A nanobody against a Methylobacterium CdiI immunity protein

The nanobody covered a patch of helix and loop on the CdiI immunity protein domain-containing protein from Methylobacterium, where hydrophobic side chains lay beside a run of acidic residues and stretches of accessible backbone. All structures and binding outcomes here came from computation, and none was observed in an experiment.

Target sequence: MQQPPEFKKFSLQFYSGILDDVETEEELIDTVLSPFQDEQQRSRLRSYLNTIIQDDIDDKELQSIWWSSSADTVFRDSFGLRQLLKMARDRL

Starting nanobody: EVQLVESGGGLVQPGRSLTLSCAASGLNFTKFNMGWYRQAPGKQRELVAAIDDVTASYADSVKGRFTISRDNAKNSIYLQMNSLRPEDTALYYCAAERKNISLMYWGQGTQVTVSS

In silico complex, binder last:
């Protein structure tokens, strides 16, 4: 599954050291979404996130999508990854 | 750049002891809950021990044998592993977590092999 430019831009916001700059999951999500001001970019990212968190995308595939992204951070498990992506989709 | 560097792994006989070390850099160490996870071949990764500011917790399988400790001045955690058993054989990872945040950092891991 090819990652669109919006997802690459999104994953870049998960920089090394981000966990010192945020105090809550909500603040983390606001931080990583802050560069998405254009409604067209927001819509394209929302659509992609909605696609990859569907039930037919299993945990192993979702982890592979994250590992192939530009993010510098990891998740304890696929549940946490899926939940964060759902929260991000819902905030767009 | 955040780094977690584990050391101290090796090959040891059953009943012996090892001490694992993890040095953290590039983060505000006291903000993080620290822990040790392990993953044996063909098994899921499991929490072994965790420590917040002062309170330690352990997996049932290692209680009484393993001790986690934390040195904030050295940005380090340690795992003293006594009475080692073959089933403790695994790749041991240092982890840094924030409470209520799903993201975390992992180290590369250090191999512990317990065999006669």
């Amino acid at each position: 599954m090819q990652q669109p430019p919006e997802f690459k831009k999104f994953s870049l916001q998960f920089y090394s050291g981000i966990l010192d700059d945020v105090e809550t999951e909500e603040e983390l999500i606001d931080t990583v979404l802050s560069p998405f001001q254009d409604e067209q970019q927001r819509s394209r990212l929302r659509s992609y996130l909605n696609t990859i968190i569907q039930d037919d995308i299993d945990d192993k595939e979702l982890q592979s999508i994250w590992w192939s992204s530009s993010a510098d951070t990891v998740f304890r498990d696929s549940f946490g990854l899926r939940q964060l992506l759902k929260m991000a989709r819902d905030r767009l | 750049e955040v780094q977690l560097v584990e050391s101290g792994g090796g090959l040891v006989q059953p009943g012996r002891s090892l001490t694992l070390s993890c040095a953290a850099s590039g983060l505000n160490f006291t903000k993080f809950n620290m822990g040790w996870y392990r993953q044996a071949p063909g098994k899921q990764r499991e929490l072994v021990a965790a420590i917040d500011d002062v309170t330690a917790s352990y997996a049932d399988s290692v209680k009484g044998r393993f001790t986690i400790s934390r040195d904030n001045a050295k940005n380090s955690i340690y795992l003293q592993m006594n009475s080692l058993r073959p089933e403790d054989t695994a790749l041991y990872y240092c982890a840094a977590e924030r409470k209520n945040i799903s993201l975390m950092y992992w180290g590369q891991g250090t191999q512990v092999t317990v065999s006669s």

Numbering ran sequentially along each chain and followed no antibody scheme. In the starting design, the first baseline, CDR1 met target L19, D20 and E23. CDR3 supplied most of the other contacts, including salt bridges from binder E97 to target R76 and from binder R98 to target E23.

The first change was M104→D in CDR3. The methionine had lain against target V74, F75 and R76, with a backbone-to-backbone hydrogen bond to V74. With this variant, binding was expected to decrease relative to the baseline. No reliable bound arrangement emerged, perhaps because a short, charged side chain could not replace the nonpolar packing.

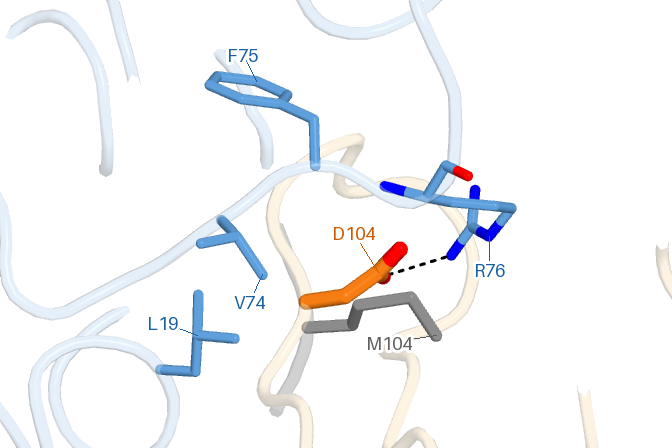
M104→D beside target L19, V74, F75 and R76, with the old side chain gray, the new one orange and target residues blue. The close-ups each come from a single predicted structure, whose polar contacts are dashed; some don't hold up in repeat predictions, and the text doesn't count them.

Next, N28→T in CDR1 was paired with Y105→Q in CDR3. The asparagine's backbone had hydrogen-bonded to target D20, while the tyrosine had touched target L19 and bonded to the backbone of G17 and L19. Predicted binding improved, and both changes entered the baseline. T28 kept the backbone bond and added another to target D20, and Q105 rested on target T73. Binder R98 gained packing with target L19, while binder F32 lost D20. The extra bond may have helped, but the pair could not be separated here.

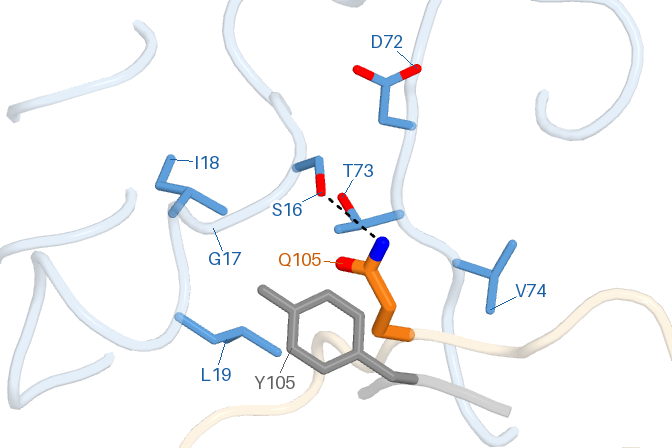
Y105→Q with target S16, G17, L19 and T73.

A96→M and N100→H altered two CDR3 residues that only grazed target L19 and E25, respectively. In the model, the pair seemed unfavorable to binding. Both replacements stayed peripheral. Binder K31 gained a salt bridge to target D20, but binder I101 lost target V22 and E23, and binder S102 lost its backbone bond to E25, suggesting an indirect disturbance of the loop.

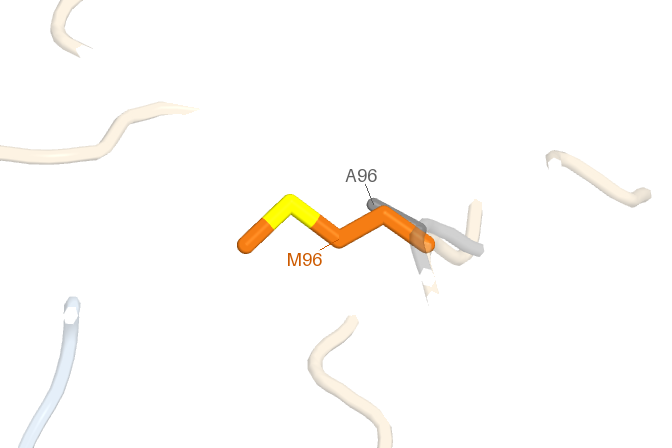
A96→M, with no target residue near enough to draw.

N100→G changed only the asparagine at the edge of target E25. This variant was predicted to bind less strongly. Glycine also made little contact, and although binder L103 gained target V74, binder I101 lost E23 and binder S102 lost F75. Glycine's flexibility may have unsettled these neighbors.

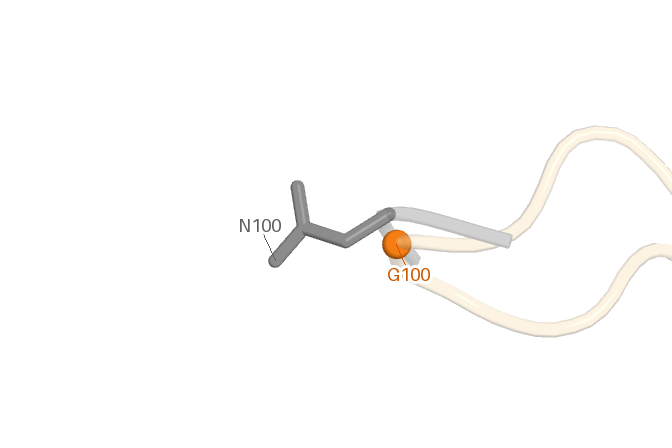
N100→G, with no target residue within drawing range.

M104→Y put an aromatic ring in place of the methionine lying along target V74, F75 and R76. Binding was expected to fall far below the baseline. The complex could not be modelled with confidence, so a poor fit of the broad, rigid ring was only an inference.

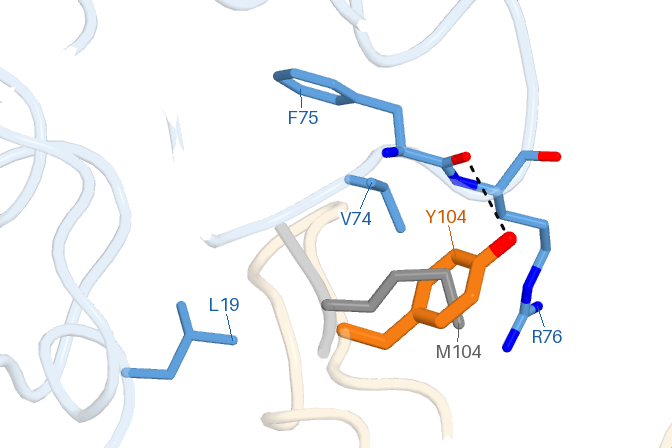
M104→Y with target L19, V74, F75 and R76.

R98→M came with M104→W. Besides its salt bridge to target E23, the arginine had touched L19 and bonded to the backbone of L19 and V22, while M104 had covered target V74 to R76. Predicted binding was severely impaired, and no dependable pose was found. Either the loss of arginine's polar contacts or the bulk of tryptophan could have been responsible.

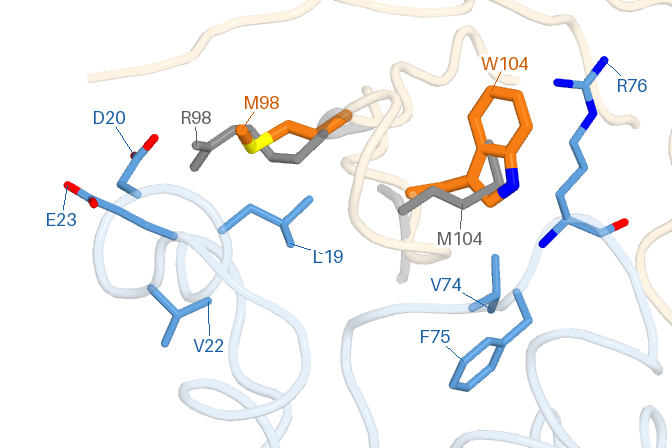
R98→M and M104→W with target L19, V22, E23 and V74 to R76.

F32→N replaced the CDR1 phenylalanine that rested on target L19. The change appeared strongly unfavorable to computed binding. Asparagine scarcely reached L19, binder K31 lost its bond to the backbone of target D20, and binder S102 lost F75. The small amide probably could not cover the leucine as the ring had.

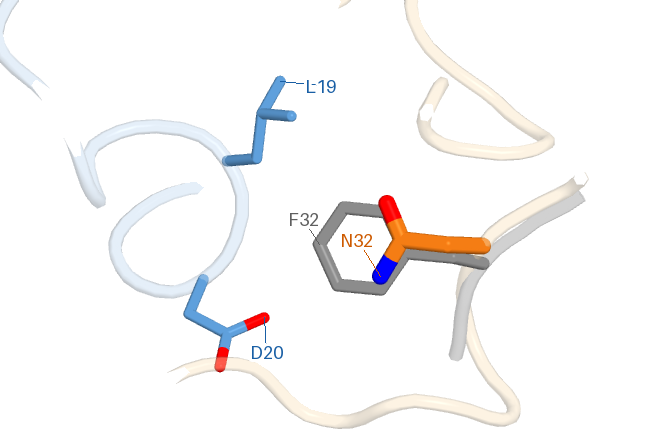
F32→N with target L19 and D20.

S102→P replaced a CDR3 serine that held target E25 through both backbone and side-chain hydrogen bonds and sat against F75 and G80. The variant was predicted to bind more weakly. Proline merely touched E25. Having neither a backbone NH nor a hydroxyl, it could not donate a hydrogen bond to the carboxylate, which likely explained the decline.

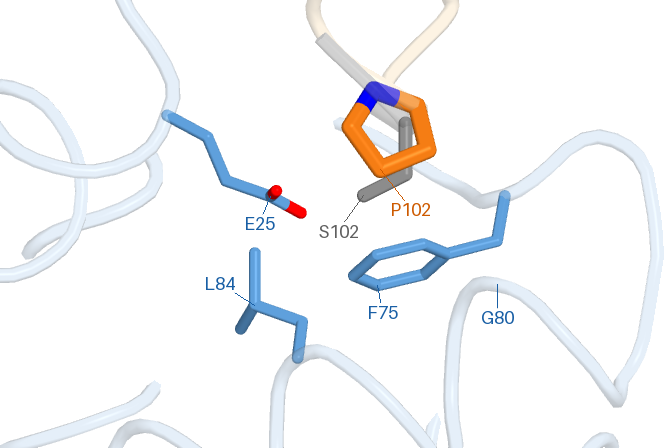
S102→P with target E25, F75, G80 and L84.

I101→T changed the CDR3 isoleucine spanning target L19, V22, E23 and T24. A large decrease in binding was expected. Threonine touched only T24 and E25, and although binder E97 and S102 gained contacts with target R76, these apparently could not make up for the lost nonpolar cover over L19 and V22.

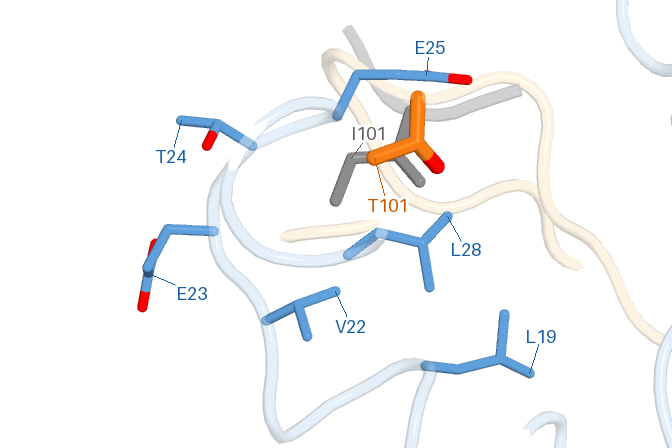
I101→T with target L19 and V22 to E25.

S102→I and M104→G together replaced the serine bonded to target E25 and the methionine along V74 to R76. Modelled binding was greatly impaired. The nanobody had no trustworthy placement. Losing a hydroxyl at one site and a whole side chain at the other were both plausible causes.

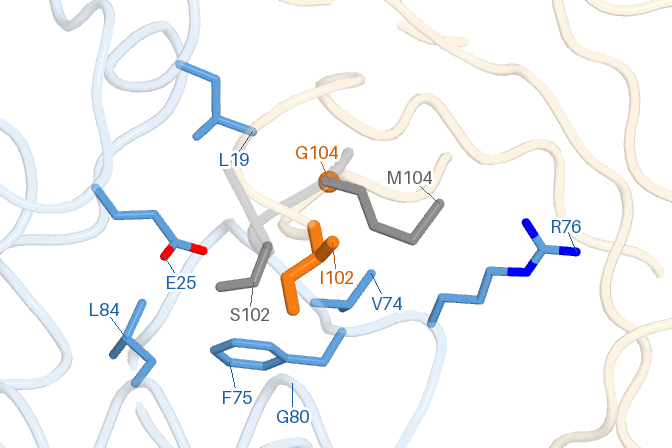
S102→I and M104→G with target E25, V74 to R76 and G80.

S102→D put a carboxylate where the serine had met target E25, F75 and G80. In the prediction, this seemed very unfavorable to binding. Aspartate kept none of those contacts and lay near target D77, so repulsion between like charges probably compounded the loss of hydrogen bonds.

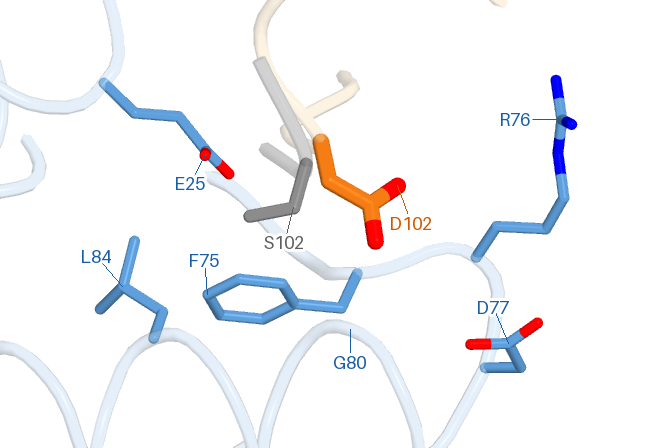
S102→D with target E25, F75, D77 and G80.

T28→K was combined with L103→H. The threonine had bonded to target D20, and the CDR3 leucine had nestled among target F14, L19, L28, T73 and F75. The variant was predicted to bind far less strongly and gave no credible complex. A polar ring in that hydrophobic pocket was a likely cause, though the lysine might also have contributed.

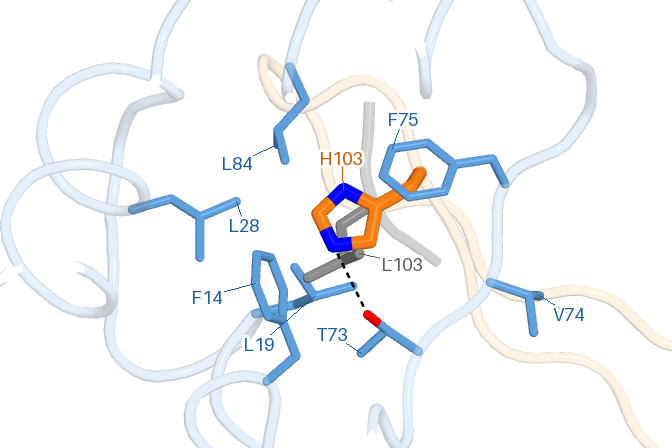
L103→H with target F14, L19, L28, T73 and F75.

I101→P returned to the isoleucine covering target L19 and V22 to T24. Binding was expected to drop steeply from the baseline. The pose was too uncertain to read, but proline may have both shortened the side chain's reach and constrained the loop.

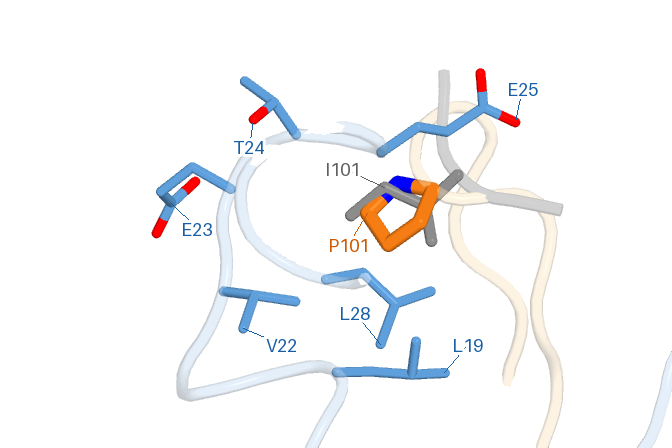
I101→P with target L19, V22, E23 and T24.

I101→H offered an imidazole to the same patch, target L19 and V22 to T24. Computed binding was heavily impaired. Histidine touched L19, V22 and E25 and bonded to the L19 backbone, but left E23 and T24, and binder K31 lost its bond to target D20. The contacts only partly explained so large a loss. The patch may have preferred an aliphatic shape.

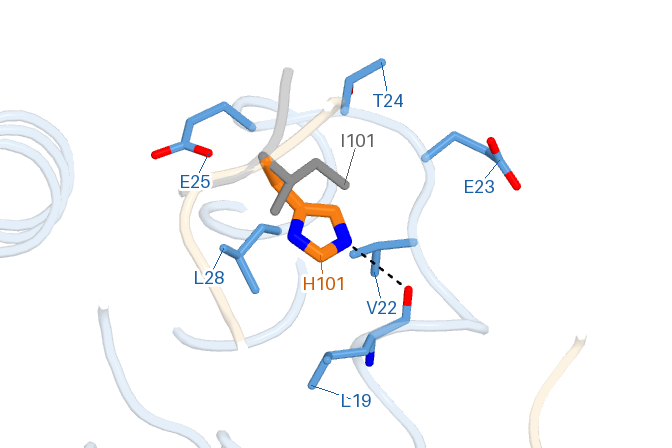
I101→H with target L19, V22 to E25 and L28.

M104→I placed a β-branched side chain where methionine met target V74, F75 and R76. The change seemed favorable to predicted binding and was carried forward. Isoleucine kept the backbone bond to V74 and the packing with V74 and R76, but not F75. Binder S102 gained a backbone-to-backbone bond with target R76, while framework W106 lost target V74. Branching near the main chain may have steadied an extended shape suited to backbone pairing.

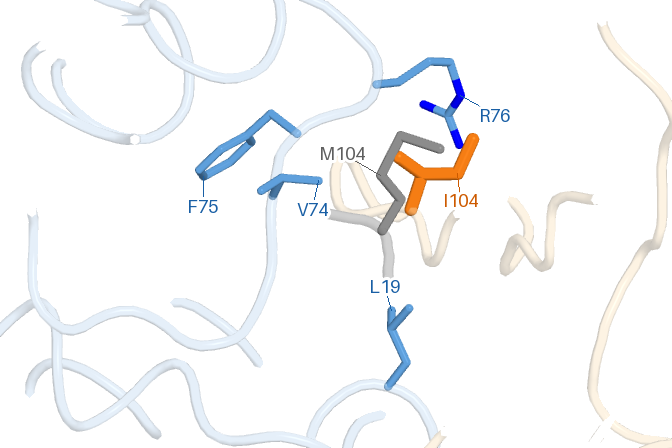
M104→I with target L19, V74, F75 and R76.

On this baseline, F32→L and S102→M replaced the ring on target L19 and the serine contacting target E25, F75, R76 and G80. The variant was predicted to bind much more weakly. L32 made no lasting contact, and M102 lay against target F79 and G80 without the serine's hydrogen bonds. Binder I101 also lost target L19. Either change could have driven the result.

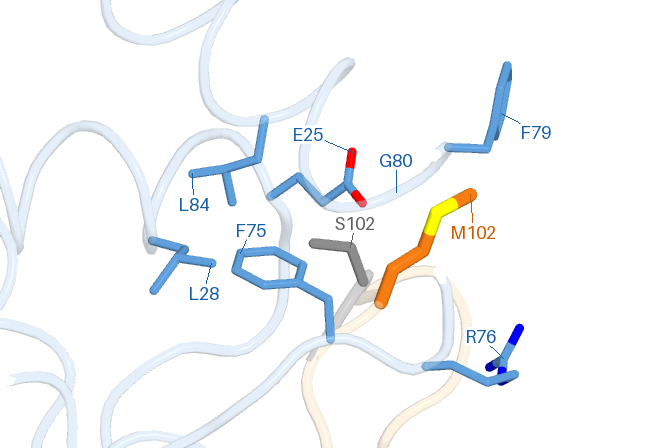
S102→M with target E25, F75, R76, F79 and G80.

Q105→Y restored the starting tyrosine in place of a glutamine that by now only brushed target L19. Binding was expected to increase, and the variant became the baseline. Tyrosine lay against target S16 and L19 and hydrogen-bonded to the S16 backbone, its ring and hydroxyl apparently both useful. This suggested that the earlier paired gain had come from N28→T, although the background had since changed.

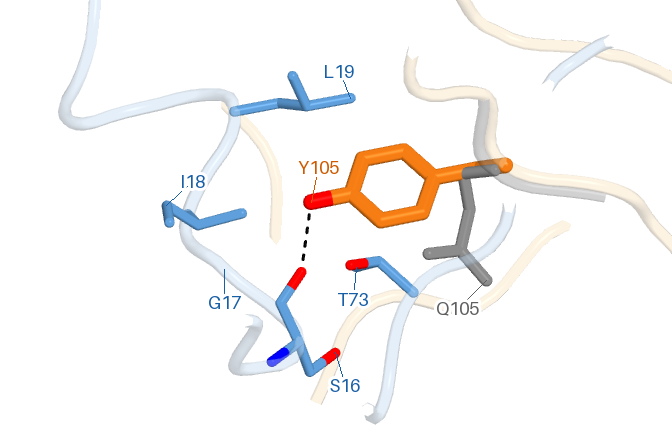
Q105→Y with target S16 to L19 and T73.

L103→F enlarged the residue seated among target F14, L19, L28, T73 and F75. Predicted binding was sharply impaired. The ring kept F14 and F75 but traded the others for target W66, G80, L81 and L84. Despite a new salt bridge from binder R45 to target D77, binder E97 and S102 both lost their bonds to target R76. The larger ring probably shifted the loop's seating.

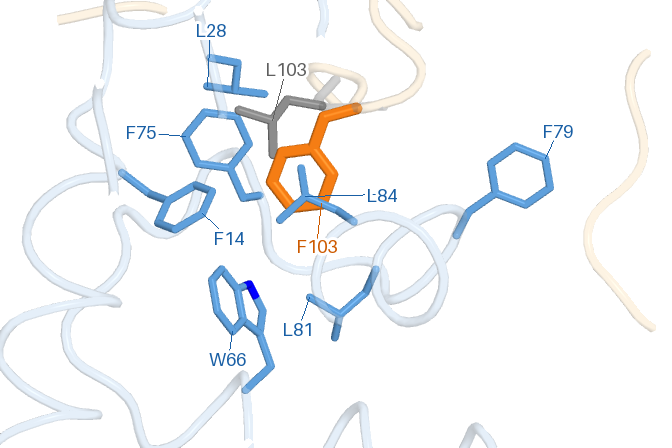
L103→F with target F14, W66, F75, L81 and L84.

I104→L moved the branch point of the side chain touching target V74 and R76. In the model, this appeared highly unfavorable to binding. Leucine kept the V74 backbone bond but lay against F75 and R76. Binder R98 and I101 lost their packing with target L19, and I101 also lost V22, suggesting that a small difference in shape had spread along CDR3.

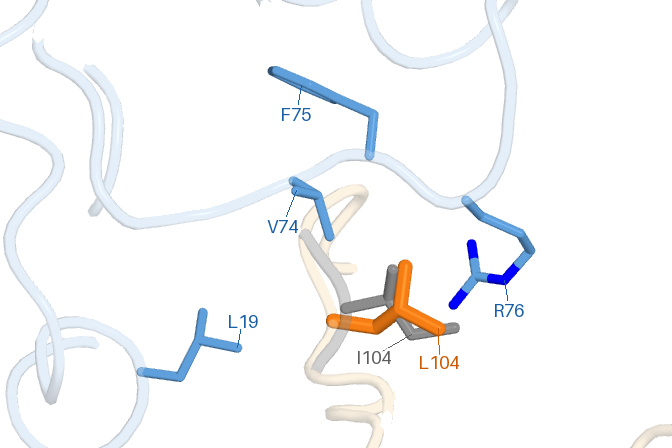
I104→L with target L19, V74, F75 and R76.

The best design was the baseline reached with Q105→Y, which differed from the start only by N28→T and M104→I. It was predicted to bind far better than the start, with a confidently modelled interface.

Final nanobody: EVQLVESGGGLVQPGRSLTLSCAASGLTFTKFNMGWYRQAPGKQRELVAAIDDVTASYADSVKGRFTISRDNAKNSIYLQMNSLRPEDTALYYCAAERKNISLIYWGQGTQVTVSS

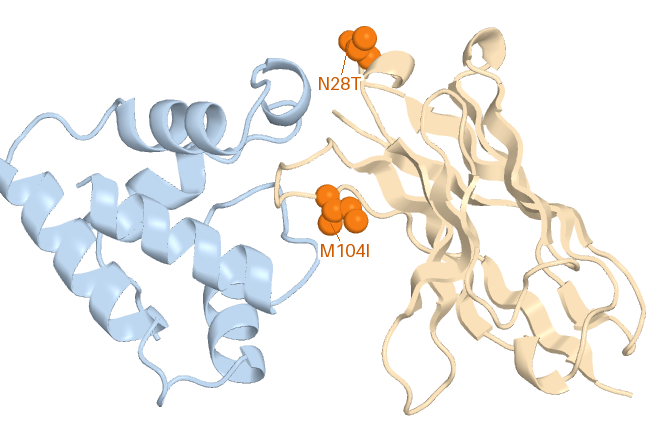
The final complex, with the target pale blue, the nanobody pale orange and the changed side chains T28 and I104 as orange spheres.

The predictions favored a CDR3 with closely fitted aliphatic side chains: isoleucine at 101 over target L19 and V22, leucine at 103 in the hydrophobic pocket, and isoleucine at 104 along target V74 and R76. They also favored serine at 102, a small donor for target E25, and aromatic rings at 32 and 105 against target L19. Threonine at 28 appeared to suit target D20. Binder K31, E97 and R98 supplied salt bridges, though none was tested alone.

The predictions disfavored acidic residues at binder 102 or 104, proline at 101 or 102, polar replacements at 32 or 101, aromatic rings at 103 or 104, and glycine at the peripheral position 100. Hydrophobicity alone was not enough, since even leucine in place of isoleucine at 104 carried a large predicted cost.